Substitutions in a minibinder directed against a Streptomyces Imm52 family immunity protein

The surface covered by the binder consisted of a set of β-strands and their bordering loops and helices on an Imm52 family immunity protein from Streptomyces. The strands offered small and nonpolar side chains interspersed with polar ones, one loop presented a phenylalanine, and several charged residues completed the site. The binder was a helical miniprotein of 84 residues.

Target sequence: MERLVRGFWGPRPETEAEVATRCVGFLTRLGAIFPGLPTKWHGVRDQGSETIVPADADAVAAHLRAVAGDGNDPSAVGHRIALYATAAEHTAIDIAGNAGGRPQFAPHAIVVQVDGPGGDDRALLATLRALAEEWDIDWGDVTDDDLMDELEDAGLDPGSPTAGRALFLSRGRAARVSGAPLPVGAEPAPHAGAILDLSSLQSTEAVVAVNRSLEATGALQPLPRPMTGPKLPAP

Starting binder sequence: MKELDEEDKEMLREVFKSFPFSVVAEKAEELVDVIVEAAENGLTVDEAREAVLEKIEDELGVKTSKYHYKLDFIVAYLREKEEE

Folding the sequences together gives this model.
């Protein structure tokens, strides 16, 4: 089963070097989470065009420049990130997203796809914490395509923040959740955020109920469009 | 679905240019046109989503599963516009 760990945030202009620094920090964290993960990643420029990208700031920055030379304007949508590697036990790790731009409508994202035995709930939660720490995200989740389909069938909007098997909320979002009736406690998380570990919930109905409670607080509202900042402000 | 104005088209361009595949980003205007035609033909937002997905995957040869969240942003935007 393919699992997804996703992080999202609004406009935050960053240089190639600043994005590369975040990326290296994140790749280093993944190496501690997934046994046997190499420090050299496959970097994707175009379909079928690949390079080797060491987990090193200069190498990542050079890769981002090379991708920008393919006709993309990083000032608007950010630098494109597409890296993959294989950890022990054939656990495939794919990283895709955009960072360092000023999007007005589509937030930045880093999406990590994990396929294989190494992608257990503990590893995926640790990956979400790493996303939150290194990319300083607004919100993020642990989910999969089947769960997202079930939530949509229940009437939740897949284009808005949702809680899956786990949810990270930045400081401003977390401040809204205080006192909400939830079946799990909020755990402290990077940058004064909070994590909800929902992996113990036994049914889609329970996950839907958490989403409805969080919606009632305003913690799951999308950033207003056009977006002007990286995170939902505190109330 | 409602016909699209210039601000709607700018949003769509932004999303399509954000894909990590140059073949998609270079065809952003054609992908916008798919949605514009869907609106002109009275298709639903879901039908417009499927038409775009079909063009990206079948005609451009790009697998998009981990980037479906970008289509989800489009769908959310267009559904909100219908409620106006």
């Amino acid at each position: 089963m393919e699992r997804l760990v996703r992080g999202f945030w609004g406009p935050r202009p960053e240089t190639e070097a600043e994005v590369a620094t975040r990326c290296v920090g994140f790749l280093t964290r993944l190496g501690a989470i997934f046994p046997g993960l190499p420090t050299k990643w496959h970097g994707v420029r175009d379909q079928g065009s690949e390079t080797i990208v060491p987990a090193d700031a200069d190498a990542v920055a050079a890769h981002l420049r090379a991708v920008a030379g393919d006709g993309n304007d990083p000032s608007a949508v950010g630098h494109r990130i597409a890296l993959y590697a294989t950890a022990a036990e054939h656990t495939a790790i794919d990283i895709a997203g955009n960072a360092g731009g000023r999007p007005q409508f589509a937030p930045h994202a880093i999406v990590v796809q994990v396929d294989g035995p190494g992608g257990d709930d503990r590893a995926l939660l640790a990956t979400l914490r790493a996303l939150a720490e290194e990319w300083d995200i607004d919100w993020g989740d642990v989910t999969d395509d089947d769960l997202m389909d079930e939530l949509e069938d229940a009437g939740l909007d897949p284009g808005s923040p949702t809680a899956g098997r786990a949810l990270f909320l930045s400081r401003g979002r977390a401040a809204r959740v205080s006192g909400a009736p939830l079946p799990v406690g909020a755990e402290p998380a990077p940058h004064a955020g909070a994590i909800l570990d929902l992996s113990s919930l036994q049914s889609t109905e329970a996950v839907v109920a958490v989403n409805r409670s969080l919606e009632a607080t305003g913690a799951l509202q999308p950033l207003p469009r056009p977006m002007t900042g990286p995170k939902l402000p505190a109330p | 679905m409602k016909e699209l104005d210039e601000e709607d088209k700018e949003m769509l361009r932004e999303v399509f240019k954000s894909f990590p595949f140059s073949v998609v980003a270079e065809k952003a205007e054609e992908l916008v046109d798919v949605i514009v035609e869907a609106a002109e033909n009275g298709l639903t937002v879901d039908e417009a989503r499927e038409a775009v997905l079909e063009k990206i995957e079948d005609e451009l040869g790009v697998k998009t599963s981990k980037y479906h969240y970008k289509l989800d942003f489009i769908v959310a935007y267009l559904r909100e516009k219908e409620e106006e």

In the starting design, helix 1 of the binder lay against target V77 and the target loop from P103 to A106, and the following binder loop met target R80. Helix 4 crossed the strands at target F8, A96, A109 and V111 and reached target E152 and R225. All structures and binding outcomes here were predictions, unsupported by any measurement. Each trial was compared with the template, meaning the best design up to that point, and every substitution was made in the binder.

(1) For F19H, the model expected binding to rise. This loop residue hydrogen-bonded to target R80 through its backbone both before and after, so its own contacts did not explain the gain. Nearby, binder P20 settled against target A96 and G97 and binder F21 against target V44, while binder S18 lost a backbone hydrogen bond to target N98. Histidine may have let the loop sit better on the strands. F19H was carried forward into the template.

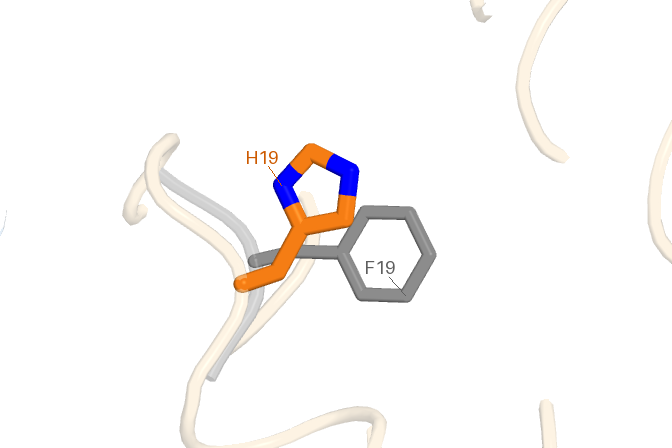
F19H is shown with the old side chain in gray and the new in orange; target residues, blue in the close-ups, are here too distant to be drawn. Only one of the repeated predictions is pictured each time, with dashes for its possible hydrogen bonds; the discussion ignores those that don't recur across predictions.

(2) Once K17Q+R49Y+K66Y was introduced, the predicted interaction with the target was weakened. Binder position 17 kept its backbone hydrogen bond to target R80. In helix 3, Y49 gave up the salt bridge to target E152 and found no lasting partner, while loop residue Y66 exchanged a salt bridge to target D94 for a hydrogen bond. The loss of two charge pairs was a plausible cause, although no single substitution could be blamed.

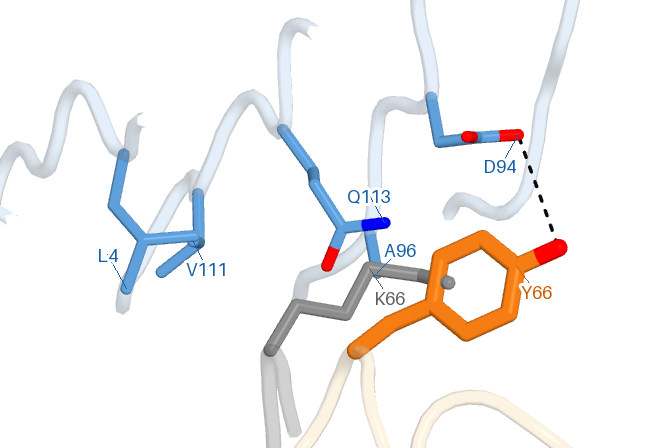
K66Y is shown with target L4, D94, A96, V111 and Q113.

(3) With E14P, the binder appeared in the model to hold the target less tightly. In helix 1, E14 had rested against target P103, Q104 and F105 and hydrogen-bonded to the backbone of target Q104, F105 and A106. Proline only grazed target V77. Its side chain cannot form such bonds, and it may also have strained the helix.

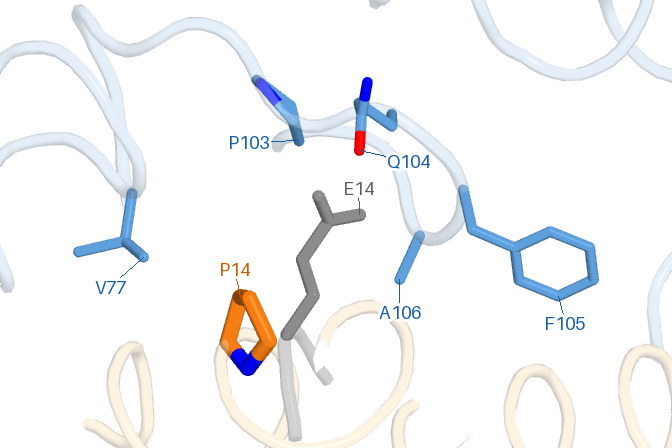
E14P is shown with target V77 and P103 to A106.

(4) Variant S18G gave a predicted affinity on a par with the template. The serine in helix 1 had lain against target V77, whereas glycine made only faint contact with target V77 and N98. The serine side chain therefore seemed to contribute little, and the template stayed as it was.

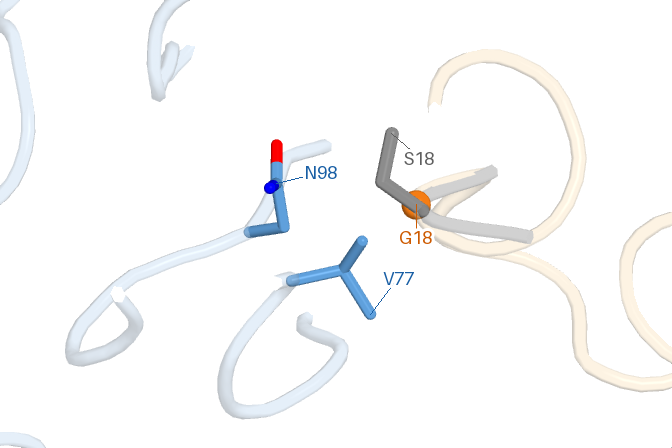
S18G is shown with target V77 and N98.

(5) S18K+P20Y+D72Q was flagged for a large loss of predicted affinity. K18 still met target V77, but Y20 lay against target R80 instead of A96 and G97, and Q72 in helix 4 traded contact with target P158 for a hydrogen bond to target R6. The binder shifted on the target, and its E14 lost its hold on target P103 and Q104. A bulky ring may have fitted poorly where proline had been, but the three effects could not be separated.

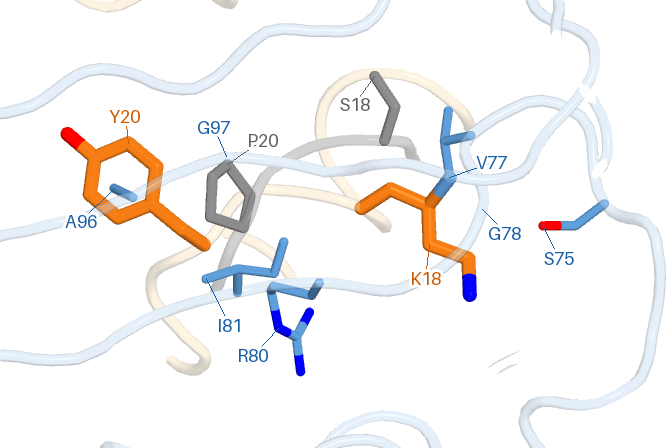
P20Y and S18K are shown with target residues including V77, R80, A96 and G97.

(6) For E14S, the model expected binding to fall sharply. Serine merely brushed target F105, and the hydrogen bonds to the backbone of that target loop disappeared. Although a hydroxyl can form hydrogen bonds, this one was uncharged and probably on too short a side chain to replace the glutamate carboxylate.

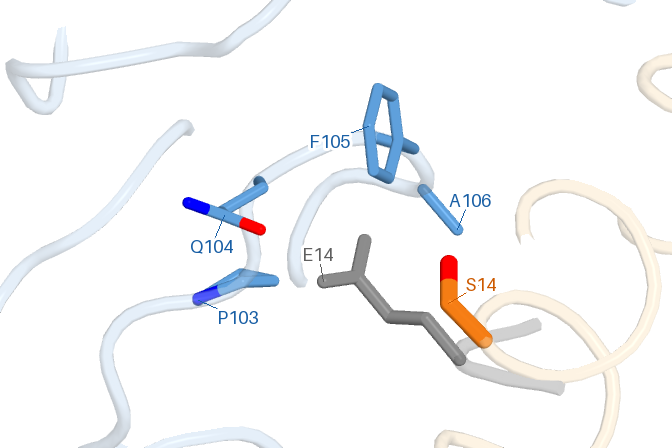
E14S is shown with target P103, Q104, F105 and A106.

(7) Once A76L was made, the predicted interaction remained much as in the template. The alanine in helix 4 had only skimmed target D157 and G159. Leucine rested on target G159, and binder V15 and Y77 gained contact with target F105. The position evidently had room for more bulk, but the added packing brought no clear benefit and leucine was not retained.

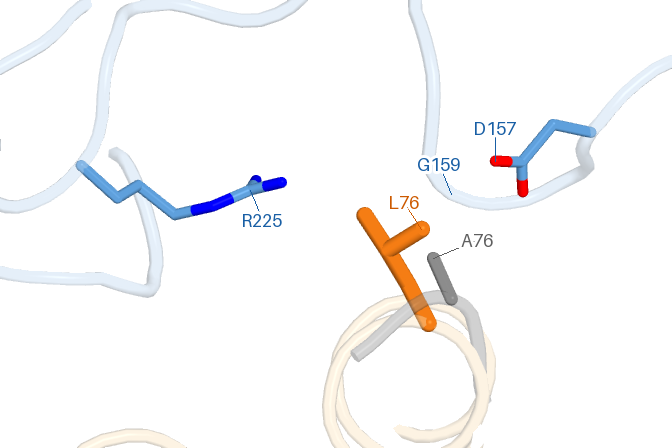
A76L is shown with target D157, G159 and R225.

(8) With E14W, the binder was predicted to bind less tightly. Tryptophan lay against the target's A76 and V77, abandoning the target loop that glutamate had bonded to. Binder Y77 gained contact with target F105, yet the new nonpolar contacts apparently could not make up for the lost hydrogen bonds.

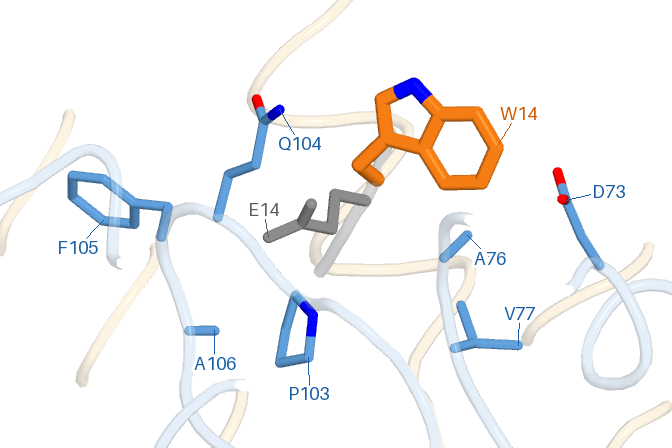
E14W is shown with target D73, A76, V77 and P103 to A106.

(9) Variant D72E led to a loss of predicted affinity. Both side chains at this helix 4 position met target P158, but the longer glutamate brought its negative charge close to target E152. Repulsion was a reasonable explanation, even though a similar close approach between binder D46 and target E152 disappeared.

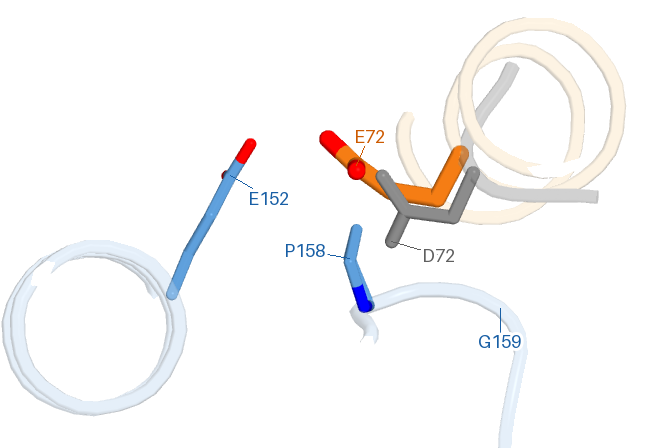
D72E is shown with target E152, P158 and G159.

(10) F21I+S65N+K66P was flagged for a gain in predicted affinity. All three positions lay in binder loops. I21 kept contact with target V44 but not A82, and N65 added target E2 to its glancing contacts with target Q113 and D145. P66 lay against target D94 and Q113, without the lysine's salt bridge to D94. Elsewhere, binder E26 bonded to the backbone of target D70, binder A76 met target D157, and binder Y69 left target F8. Proline may have stiffened the entry to helix 4, but its contribution was not isolated. All three substitutions joined F19H in the template.

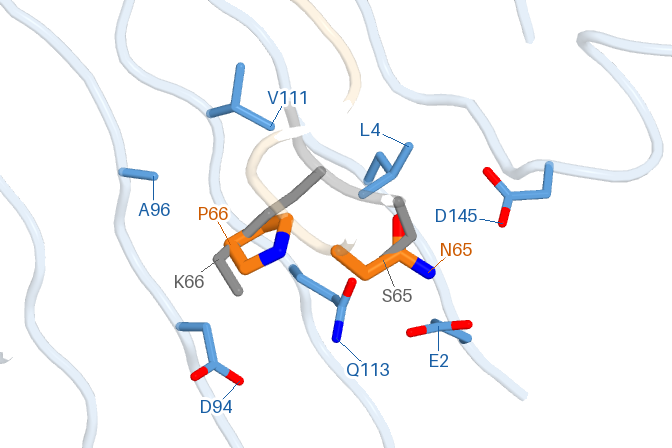
K66P and S65N are shown with target residues including E2, D94, A96, Q113 and D145.

(11) For Y69D, the model expected binding to hold. The tyrosine in helix 4 had covered target A109 and V111. Aspartate kept only the V111 contact, while binder N65 gained a hydrogen bond to target D145. The aromatic ring thus seemed dispensable, perhaps because the new bond offset its loss. The template retained tyrosine.

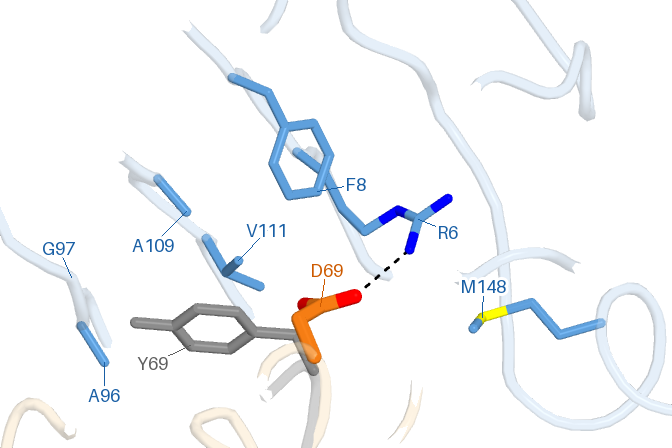
Y69D is shown with target residues including R6, F8, A109 and V111.

(12) Once E80D was made, the computed interaction was essentially preserved. Shortening this helix 4 side chain removed its salt bridge with target R225 and placed its charge near target D157, with which binder A76 lost contact. These changes looked unfavorable, so the neutral result suggested that this part of the interface mattered little. The substitution was not adopted.

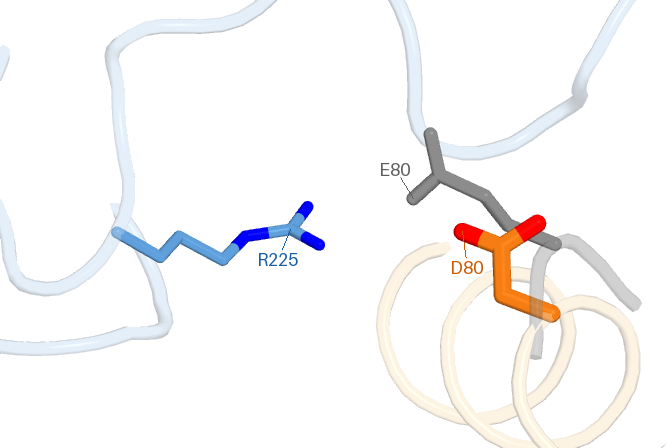
E80D is shown with target R225.

(13) With Y69G, the modelled binder appeared to grip the target less tightly. Glycine lost the contacts with target A109 and V111, and binder P66 drew away from target Q113, although binder K70 gained a hydrogen bond to the backbone of target P107. Since aspartate had been tolerated, position 69 probably needed some side chain, either to reach target V111 or to avoid the flexibility that glycine brings to a helix.

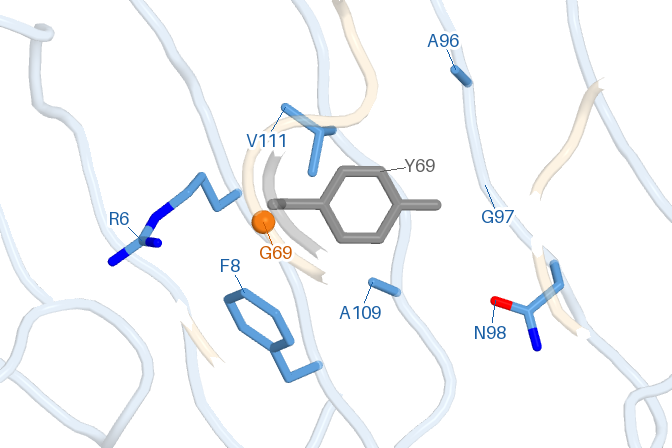
Y69G is shown with target residues including F8, N98, A109 and V111.

(14) Variant F73I produced a gain in predicted affinity. The phenylalanine in helix 4 had pressed against target F105, A106 and P107, whereas isoleucine made only light contact with target F8 and G159. The contacts did not account for the improvement, though a smaller nonpolar side chain might have eased crowding beside the target loop held by binder E14. F73I entered the template.

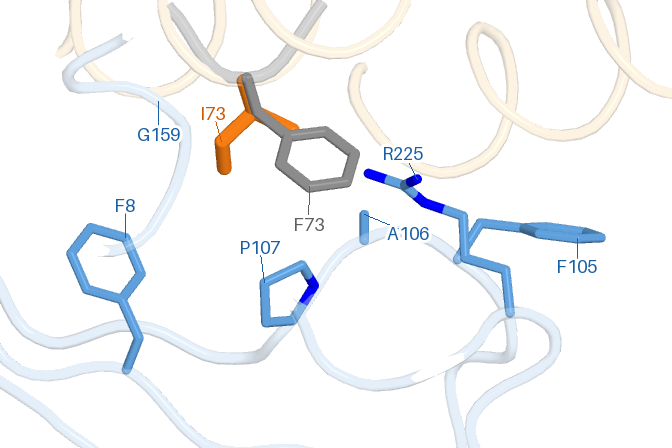
F73I is shown with target F8, F105, A106, P107, G159 and R225.

(15) S22E was flagged as making little difference to predicted affinity. The serine in helix 2 had rested on target R80. Glutamate came loosely into range of target R45, V67 to D70 and R80, but formed no salt bridge with either arginine, which may explain why the added charge earned nothing. Serine was kept.

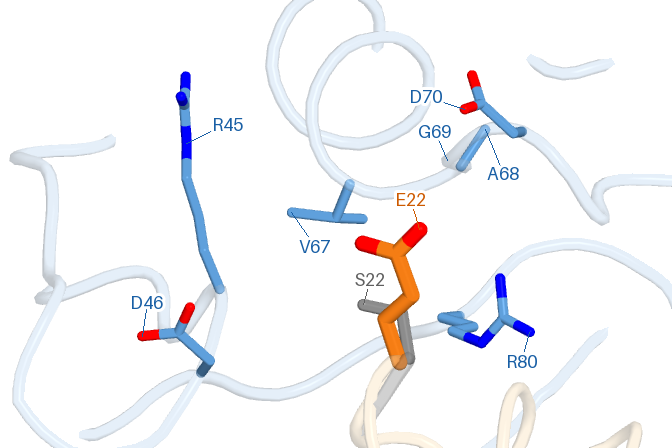
S22E is shown with target R45, D46, V67 to D70 and R80.

(16) For E7Y+E14D+P20F, the model expected binding to fall steeply. In helix 1, Y7 only grazed target F105, where glutamate had packed, and D14 met F105 without bonding to the loop backbone. F20 kept target A96 and G97 and added A109. The binder moved, and the hydrogen bonds from its K17 and K70 to target R80 and N98, respectively, were lost. Earlier trials made the shortened acid at position 14 a likely contributor, but it was not tested alone.

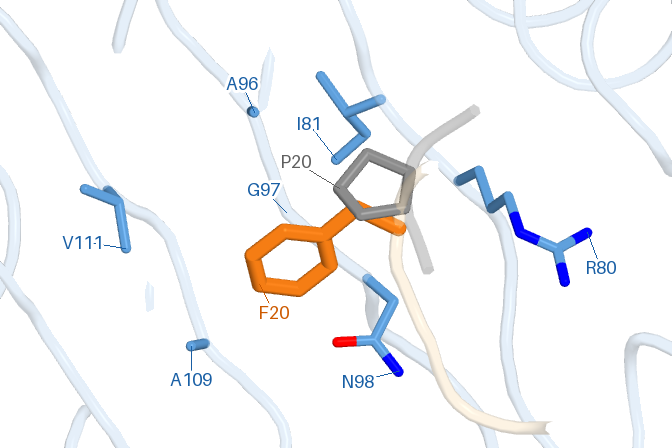
P20F is shown with target residues including R80, A96, G97, N98 and A109.

(17) Once E14N was made, the predicted interaction was severely undermined. Asparagine kept none of the glutamate's packing or hydrogen bonds at the target loop, and binder P66 and A76 also lost contacts. New hydrogen bonds from binder S22 and N65 to target R45 and E2, respectively, did not compensate. A shorter, neutral amide presumably lacked the reach and charge that suited the loop backbone.

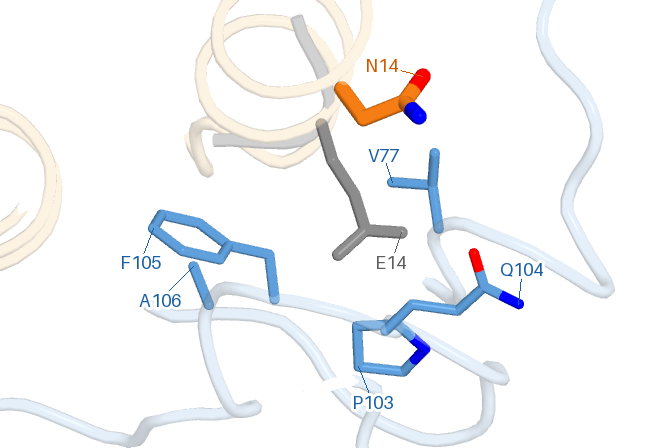
E14N is shown with target V77 and P103 to A106.

(18) With E80Q, the binder was predicted to bind about as tightly as the template. The salt bridge to target R225 gave way to slight contact with target P222 and R225. As with E80D, this suggested that the charge pair was dispensable, and the template was left unchanged.

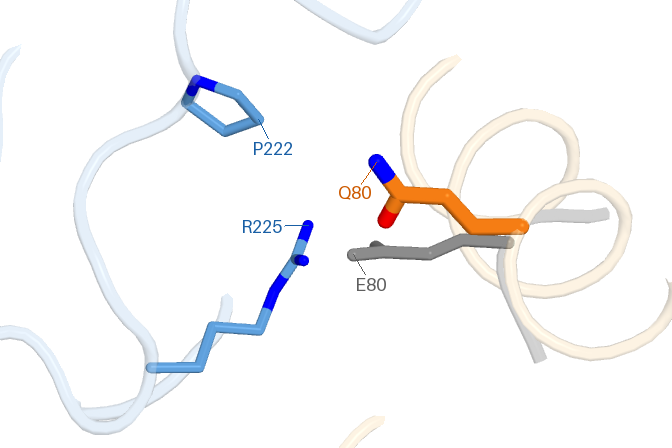
E80Q is shown with target P222 and R225.

The best design overall carried F19H+F21I+S65N+K66P+F73I. It was predicted to bind far better than the starting design, and its interface was modelled with confidence.

Final binder sequence: MKELDEEDKEMLREVFKSHPISVVAEKAEELVDVIVEAAENGLTVDEAREAVLEKIEDELGVKTNPYHYKLDIIVAYLREKEEE

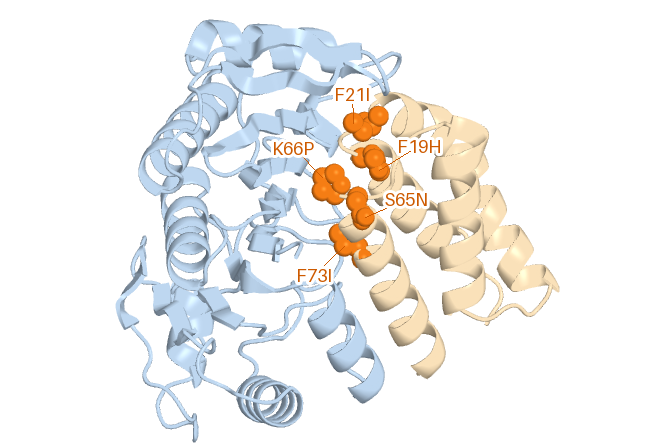
The final complex is shown with the target in pale blue, the binder in pale orange and the side chains that differ from the start as orange spheres.

Above all, the predictions favored glutamate at binder position 14, where it bonded to the backbone of target Q104, F105 and A106 while binder E7, E10 and M11 lay against F105. Proline, tryptophan, serine and asparagine each lowered predicted binding, the last two greatly. The predictions also favored histidine over phenylalanine at binder position 19, isoleucine over phenylalanine at 73, aspartate over glutamate at 72, and a side chain at 69 that reached target V111, whether tyrosine or aspartate. Binder I21, N65 and P66 were favored as a group. Support for keeping binder P20 against target A96 and G97, and binder R49 paired with target E152, was less direct because it came only from combined substitutions.

Binder positions 18, 22, 76 and 80 tolerated the changes tried without benefiting from them. The predictions argued against replacing E14, placing glycine at 69 or extending the acid at 72 toward target E152. More tentatively, they disfavored an aromatic ring at 20, which was present in both variants that shifted on the target.